# A minibinder against an archaeal PadR-like transcriptional regulator

The target is an archaeal transcriptional regulator of the PadR-like family.

Target sequence: MVELLKCTNKKGKKLGLITIYIFHTLKKKPKSGYEILSEIRQKCGNEWSPSKGTIYPLLKQLEQEQLIRIKNVGPRSKNIFELSPKGRRLLLSMCKEKKELKERFSYFRNLFADILGQEKMDIFNLILEIKETSITKSKKGEVKRILQNCLSKLKKIE

Starting binder: SKKEKVEKLIEAFKKENPDLTEFQNFFFSDDVVEMLKTFAGFNSDQMKELKKYLEDKYIKRFKQ

Backbone model:
């Protein structure tokens, strides 16, 4: 299992996504902590955005780990952060791993399509979609029973 | 047979990607593998019934 950068918080996944966003936005250009927070609020709304008490300690932690660094001090003594060389390497490593996973799965899906044909592959894709939906709606047991009952009935008809 | 080819391909994926355990546990769980091997041998009438069942039970109830 590839371990993504995790921030120590009771909601770890959310902070991990915020860290990834910080890397991507600083890759584009240097920004202040206020600019980063404002962008998150604009894209996700206040309800889903981090507070100042969350974002600024995270920025300090990332700087202490040398993943970002202070490029200069802008107006009103605001720190202007940039992505460090170490942070760029980490971001590239995470992007490469996502690309490799996509390529590995896509390769095998093409081989399945060659064996099964399009009609059966469409049903396989539908089953995978049903499984993904069952996670978001917390219906794993119900979905599993529906699929198992369906296949049992179809085996009897033959 | 298609069942054998599917089984061999799933085994090859698992063998070549041991670092993707959570992905394998989700997409190639025992229930999914059994379903895939089962309908790999279905004829057109059986595939029509499977599709109709999935549409009736899933799409109407879970995907507005």
């Amino acid at each position: 299992m590839v371990e993504l950068l995790k921030c120590t918080n009771k909601k770890g996944k959310k902070l991990g996504l915020i860290t990834i966003y910080i890397f991507h936005t600083l890759k584009k250009k240097p920004k202040s902590g206020y600019e980063i927070l404002s962008e998150i609020r604009q894209k996700c709304g206040n309800e889903w955005s981090p507070s100042k008490g969350t974002i600024y300690p995270l920025l300090k932690q990332l700087e202490q780990e040398q993943l970002i660094r202070i490029k200069n001090v802008g107006p009103r003594s605001k720190n202007i952060f940039e992505l460090s060389p170490k942070g760029r390497r980490l971001l590239l490593s995470m992007c490469k791993e996502k690309k490799e996973l996509k390529e590995r799965f896509s390769y095998f899906r093409n081989l399945f399509a060659d064996i099964l044909g399009q009609e059966k592959m469409d049903i396989f894709n539908l089953i995978l979609e049903i499984k993904e939906t069952s996670i978001t709606k917390s219906k794993k047991g119900e979905v599993k029973r529906i699929l198992q009952n369906c296949l049992s009935k179809l085996k009897k008809i033959e | 047979s298609k069942k054998e080819k599917v089984e061999k391909l799933i085994e090859a994926f698992k063998k070549e990607n041991p670092d993707l355990t959570e992905f394998q546990n989700f997409f190639f769980s025992d229930d999914v593998v059994e379903m895939l091997k089962t309908f790999a041998g279905f004829n057109s009438d059986q595939m029509k019934e499977l599709k109709k069942y999935l549409e009736d039970k899933y799409i109407k109830r879970f995907k507005q």

All structures and binding changes here are computed predictions, not laboratory measurements.

## Binder helix 4 and its neighbours

Round 1 tries M47I/L54V. In binder helix 4, M47 lies against target E119, K120 and I123, and L54 against target L126 and I127. When these swaps enter the starting design, predicted binding holds about steady, and neither is kept. I47 retains the same partners, while the shorter V54 reaches only L126, suggesting some tolerance for smaller hydrophobic residues.

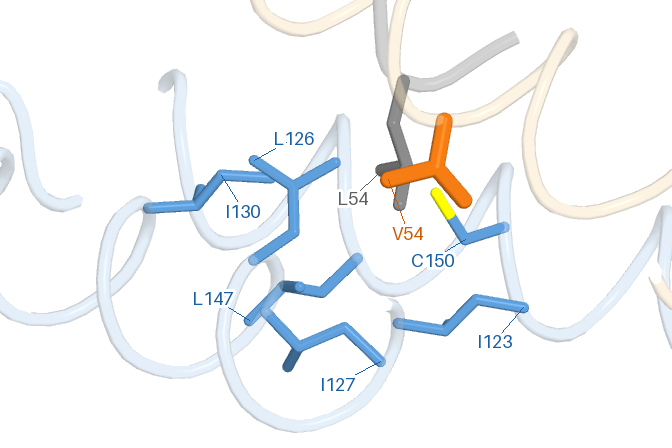
L54V near target L126, I127 and I130, with the old side chain gray, the new one orange and target residues blue. These views use one predicted model apiece and draw its polar contacts as dashes; the text counts only contacts that most of the models share.

Round 2 tests V32Y/Q46H/Y58L. V32, in helix 3, touches target K131, and Q46 grazes target E158. Y58 covers target L126, I130 and T133, hydrogen-bonding to the last. This variant may well bind far less tightly than the starting design. No reliable complex emerges, so crowding at binder position 32 and loss of the tyrosine ring are only possible causes.

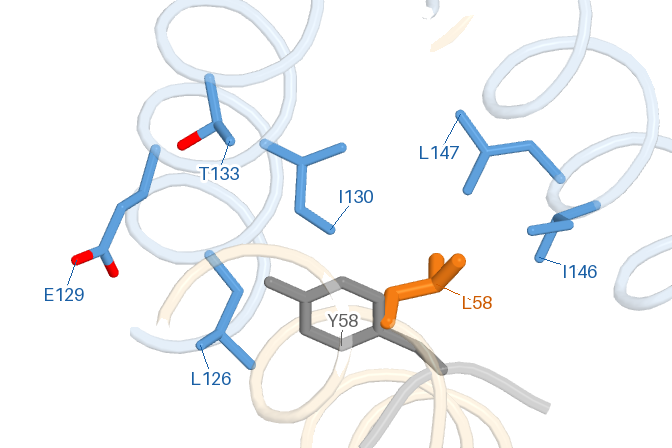
Y58L near target L126, I130 and T133.

Round 3 brings M35L/F62L. M35, in helix 3, meets target I127, L147 and L151; F62 rests on target K139 and makes a backbone hydrogen bond to K137. In our computational screen, the pair is predicted to strengthen binding, and it becomes the best design so far. L35 adds target C150 and L154, while L62 settles among target I130, K139, E142, V143 and I146. Branched leucines may fit these largely nonpolar surfaces better, though their contributions cannot be separated.

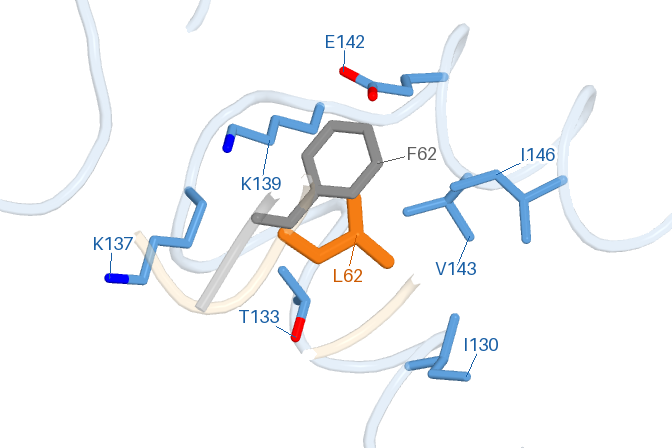
F62L near target I130, K139, V143 and I146.

Round 4 makes F28I/V32I/Y58R. The loop residue F28 contacts target F108, F112 and F124, and V32 touches target I127 and K131. Y58 lies over target L126, E129 and I130, now hydrogen-bonding to E129. When these swaps enter the best design so far, predicted binding declines sharply. The binder has no dependable placement, perhaps because two rings are removed from hydrophobic surfaces at once.

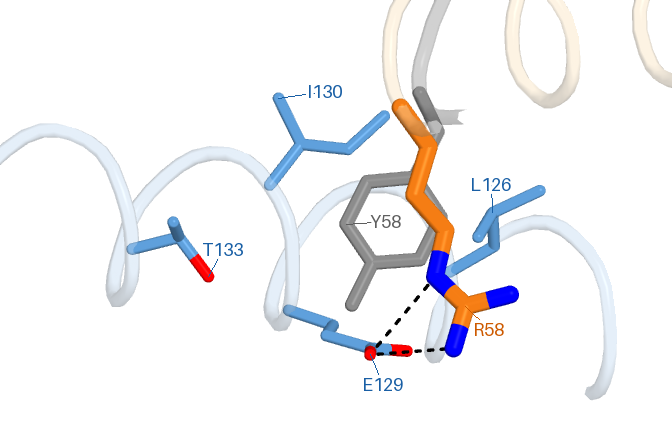
Y58R near target L126, E129 and I130.

## Around the target's phenylalanines

Round 5 tries K2R/F13R in helix 1. K2 sits near the like-charged target K120, and F13 leans on target F108. The variant may well bind much more weakly than the best design so far. R2 remains near K120, and R13, though still touching F108, brings positive charge close to target R104. Repulsion and the loss of aromatic packing are plausible causes.

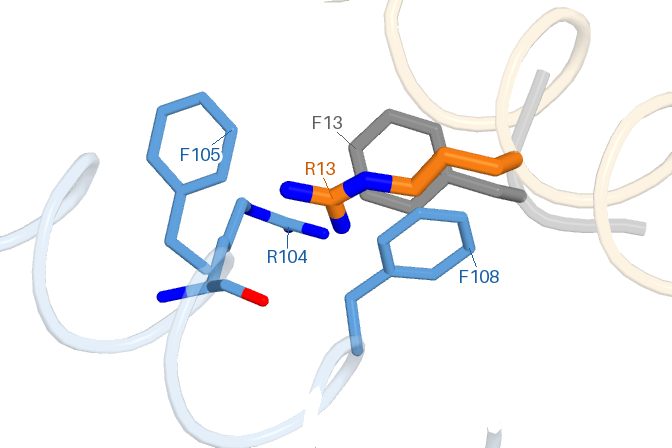
F13R near target R104, F105 and F108.

Round 6 tests F28M/Y58F, changing the ring that meets target F108, F112 and F124 and the tyrosine bonded to target E129. The pair is predicted to weaken binding. M28 retains only F124. F58 touches target E129, I130 and T133 but has no hydroxyl for the hydrogen bond. Either loss could matter.

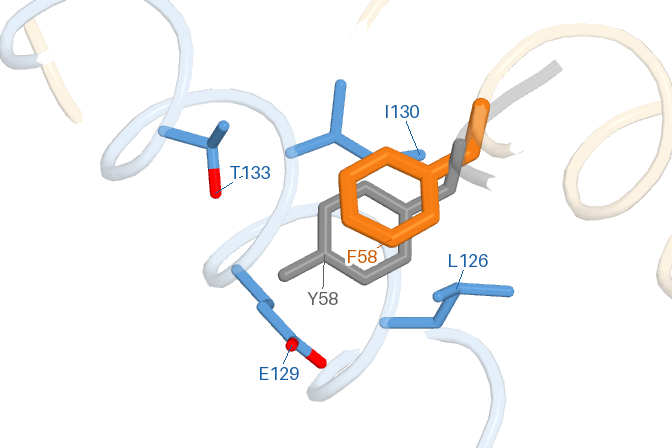
Y58F near target E129, I130 and T133.

Round 7 makes F28H/L36F. F28 faces the same target phenylalanines, and L36, in helix 3, touches target F124. When both swaps enter the best design so far, modelled binding declines. F36 reaches target F124, I127 and L128, but H28 makes no lasting contact. The more polar histidine probably suits this oily patch poorly, and the extra bulk at binder position 36 does not rescue the variant.

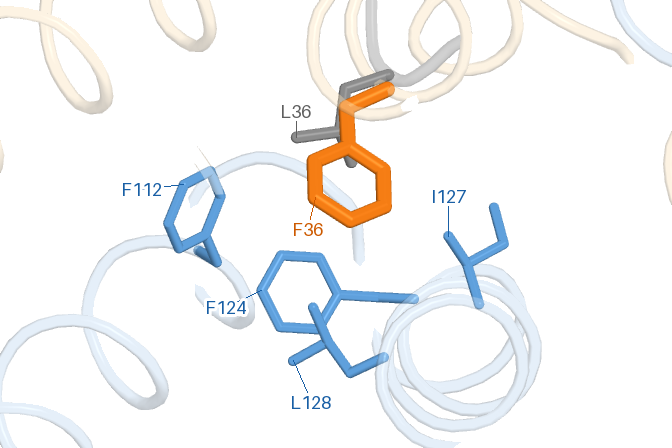
L36F near target F124, I127 and L128.

Round 8 brings F27Y/K57P. F27, in helix 2, contacts target L128, and K57, in helix 4, contacts target I146. This variant may well bind about as tightly as the best design so far, which stays unchanged. Y27 keeps L128, while P57 loses its hold on the target. Proline usually disrupts helices, so its tolerance here may reflect its place toward the binder's end.

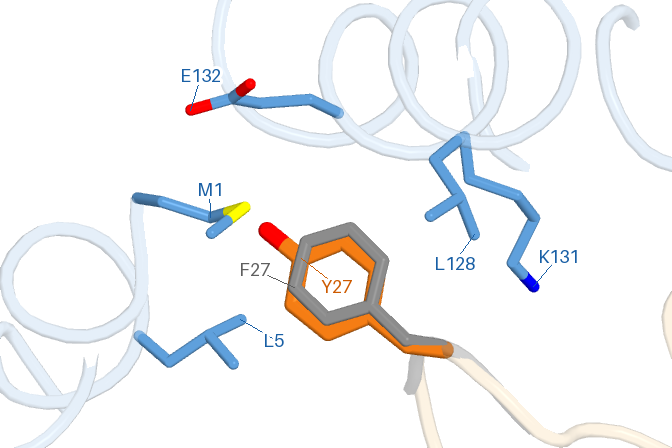
F27Y near target L128, K131 and E132.

Round 9 tries F23A/K63N. F23, in helix 2, rests on target F105, and K63 makes a backbone hydrogen bond to target K137. Our screen predicts a large loss of binding. A23 only brushes target L101, and N63 has no persistent partner. Removing the ring probably leaves hydrophobic surface uncovered, although the second swap may contribute.

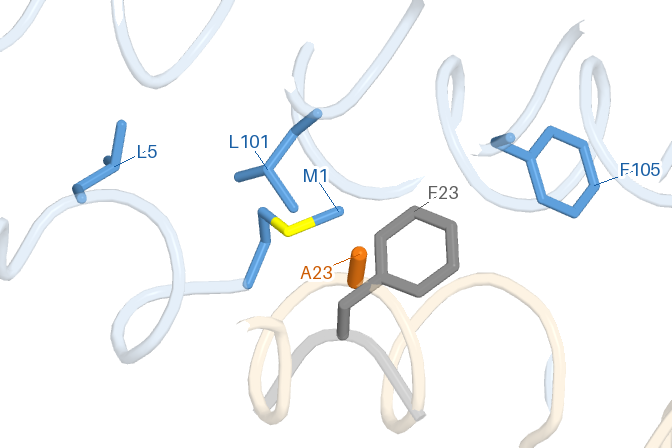
F23A near target L101 and F105.

Round 10 tests L20N/Q24L/L36A. The loop residue L20 touches target L101, Q24 in helix 2 has no regular partner, and L36 meets target F124. When these swaps enter the best design so far, predicted binding improves, and all three are carried forward. Neither N20 nor L24 makes a steady contact, and A36 still touches F124. Elsewhere, binder K3 gains a salt bridge to target E158, while binder D19 loses one to target R104. The contacts offer no clear explanation, though a smaller residue at binder position 36 might ease packing.

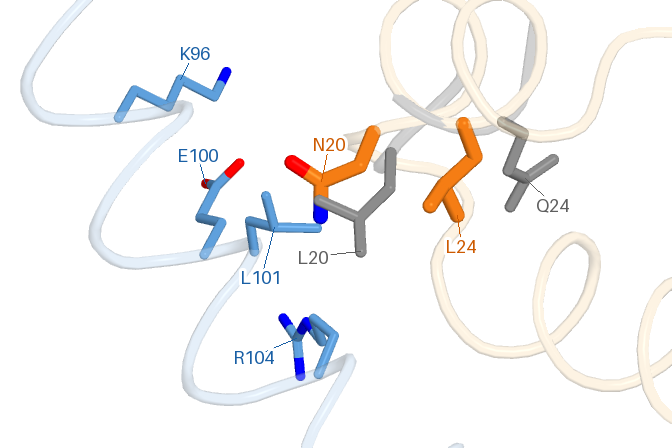
L20N and Q24L near target E100, L101 and R104.

## Along the target's C-terminal helix

Round 11 makes A36M/F42M/Y53E. A36 touches target F124. The loop residue F42 covers target L154 and I157, its backbone bonded to target K120, and Y53 lies on target C150 and K153. The variant may well bind far less tightly than the best design so far. M36 adds target F112 and E53 forms a salt bridge to K153, but M42 loses I157. The new contacts may be poor compensation for two lost rings, or the larger M36 may crowd the interface.

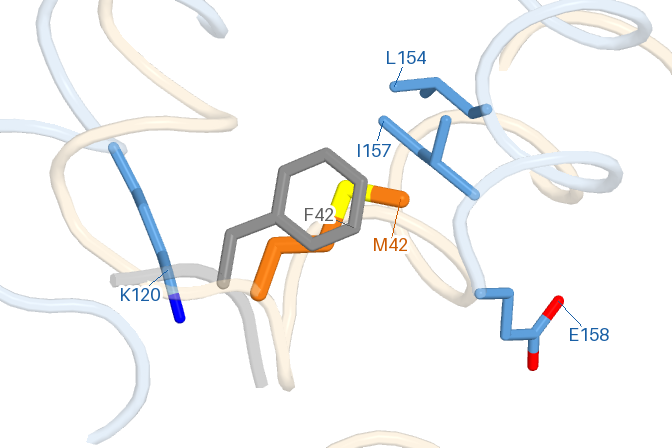
F42M near target K120, L154 and I157.

Round 12 brings K3F/Y53L/R61H. K3 pairs with target E158, and Y53 contacts target C150 and K153. R61, in helix 4, touches target I146, makes a backbone hydrogen bond to K139 and forms a salt bridge with E142. These swaps are predicted to weaken binding greatly. L53 keeps its partners, but F3 makes no stable contact and H61 loses E142. The loss of both salt bridges is a likely contributor.

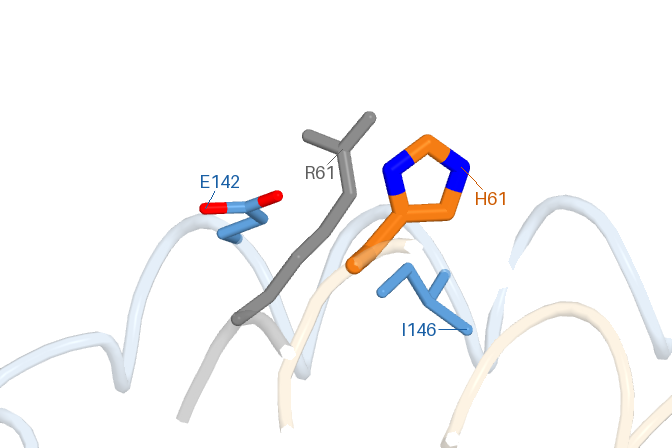
R61H near target E142 and I146.

Round 13 tries L9Q/D31L. L9, in helix 1, nestles against target F108, L111 and F112, and D31, in helix 3, touches target L147. When the pair enters the best design so far, predicted binding drops steeply. No trustworthy arrangement is found. Glutamine would be an unsuitable partner for that hydrophobic patch, but either swap could be responsible.

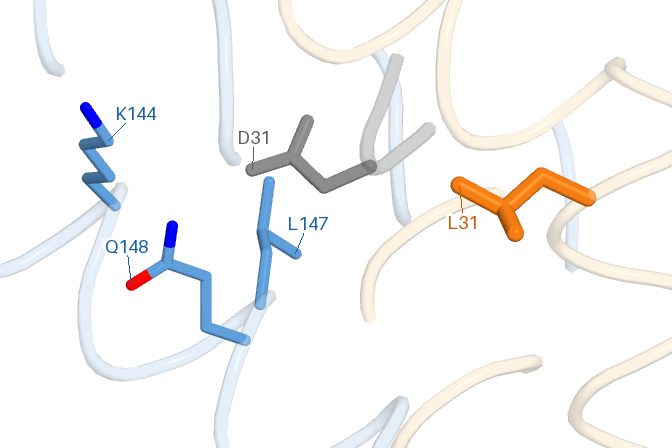
D31L, overlaid on the earlier design's pose, near target K144, L147 and Q148.

Round 14 tests D31L/L62F. D31 borders target L147, while L62 sits among target I130, K139, E142, V143 and I146. This variant may well bind much less tightly than the best design so far. Its placement is again uncertain. The shared D31L is a suspect, perhaps because aspartate suits the start of a helix, though undoing the earlier F62L could also count.

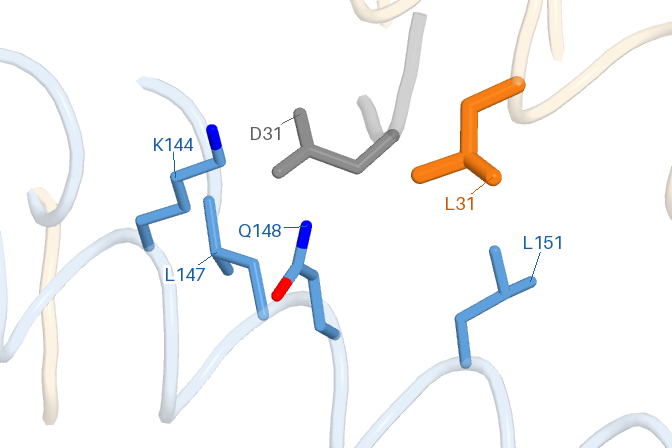
D31L, superposed on the earlier design's pose, near target K144, L147 and L151.

Round 15 makes E34Q/Q46L. E34, in helix 3, touches target L151 and forms a salt bridge with K155; Q46, in helix 4, barely reaches target I157. Our screen predicts much weaker binding, with no convincing complex. Neutral glutamine cannot preserve the charge pair, which may matter, but the other variant altering Q46 also loses its pose.

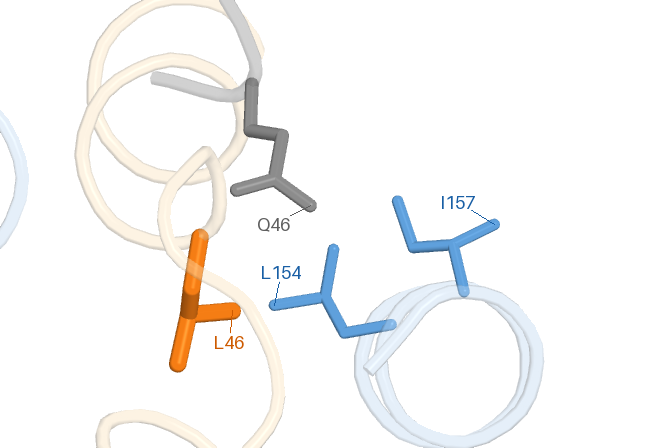
Q46L, laid onto the earlier design's pose, near target L154 and I157.

## Binder helices 2 and 3

Round 16 brings F27L/F39Y. F27 contacts target L128, K131 and E132, and F39, in helix 3, contacts target K120, I123 and F124. When these swaps enter the best design so far, modelled binding improves, and both are kept. L27 shifts to target F105. Y39 still lies against K120 and I123 and now hydrogen-bonds to the backbone of K120 and F124. Its hydroxyl plausibly adds a polar anchor while the ring continues to pack, although L27 may share the credit.

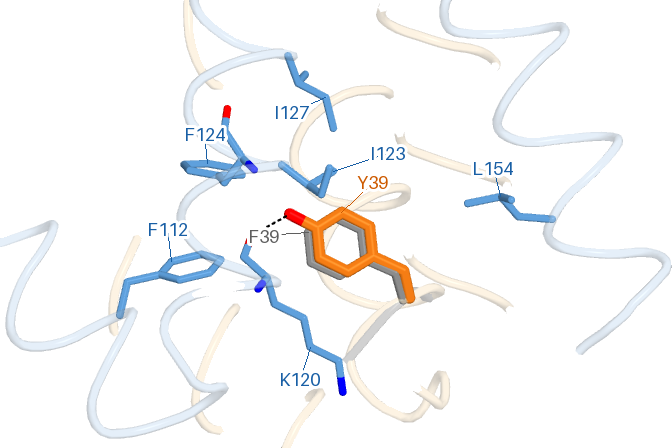
F39Y near target K120, I123 and F124.

Round 17 tries S29A/V32F. The loop residue S29 hydrogen-bonds to target K131, and V32 fits against target F124, I127 and K131. The variant may well bind far more weakly than the best design so far. It has no well-defined pose. Alanine lacks the serine hydroxyl, and every enlargement of V32 accompanies a large predicted loss, suggesting limited room, although none is tested alone.

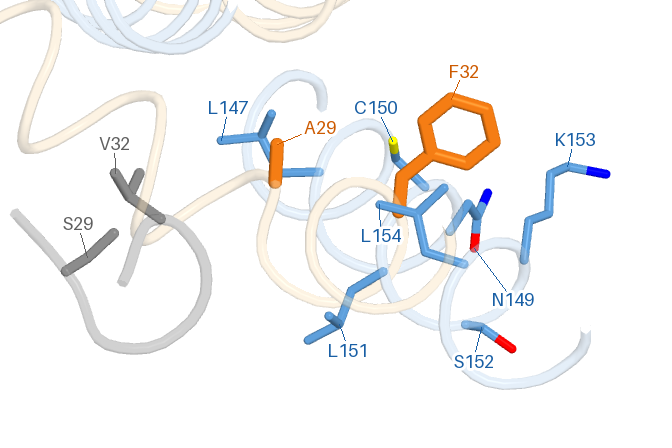
V32F and S29A, overlaid on the earlier design's pose, with target L147, C150, L151 and L154.

Round 18 tests L35Y/F42I. L35 is surrounded by target I127, L147, C150, L151 and L154, and F42 covers target L154 and I157. The pair is predicted to weaken binding severely, and no credible complex results. Tyrosine may be too large and polar for the leucine's site, while isoleucine may cover less surface than the ring it replaces.

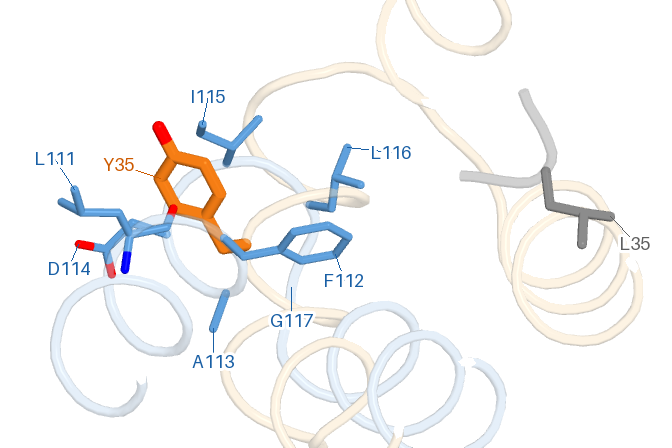
L35Y, superposed on the earlier design's pose, with target L111, F112, I115 and L116.

## What the target asks of a binder

The best design overall comes from round 16 and carries L20N/Q24L/F27L/M35L/L36A/F39Y/F62L. It is predicted to bind far better than the starting design, with a confidently modelled interface.

Final binder: SKKEKVEKLIEAFKKENPDNTEFLNFLFSDDVVELAKTYAGFNSDQMKELKKYLEDKYIKRLKQ

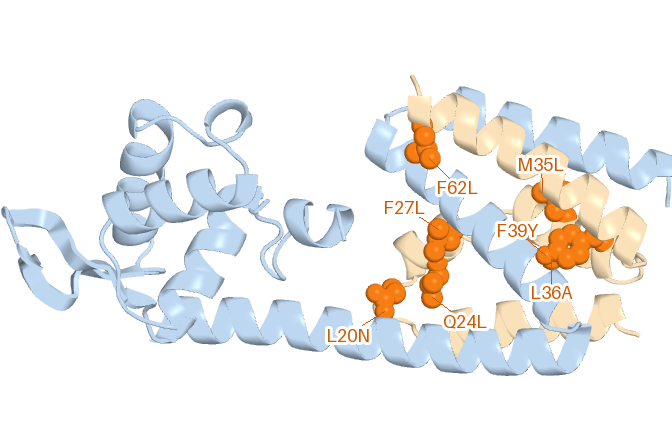
The final complex, with the target pale blue, the binder pale orange and side chains that differ from the start shown as orange spheres.

Because the swaps come in groups, preferences at individual positions remain inferences. The predictions favor hydrophobic cover for the target's F105, F108, F112 and F124, supplied chiefly by binder L9, F13, L24, L27 and F28, with F23 nearby on target L101. Against target I127 and the L147 to L154 stretch, they favor compact aliphatic residues: binder V32 and L35, with a small A36 on target F124. Binder L62 also arrives with a predicted gain, although its contacts do not persist in the final model.

Rings are favored at binder F42 and Y53, along the target's C-terminal helix. Tyrosine suits binder positions 39 and 58, where it combines packing with hydrogen bonds to the target's K120 and F124 backbone and to E129. The predictions also favor keeping binder D31 and the polar pairings of binder S29, E34 and K3 with target K131, K155 and E158.

They argue against enlarging binder positions 32, 35 or 36, placing polar residues on the target's phenylalanine patch, adding positive charge beside target R104, or giving up those rings and salt bridges.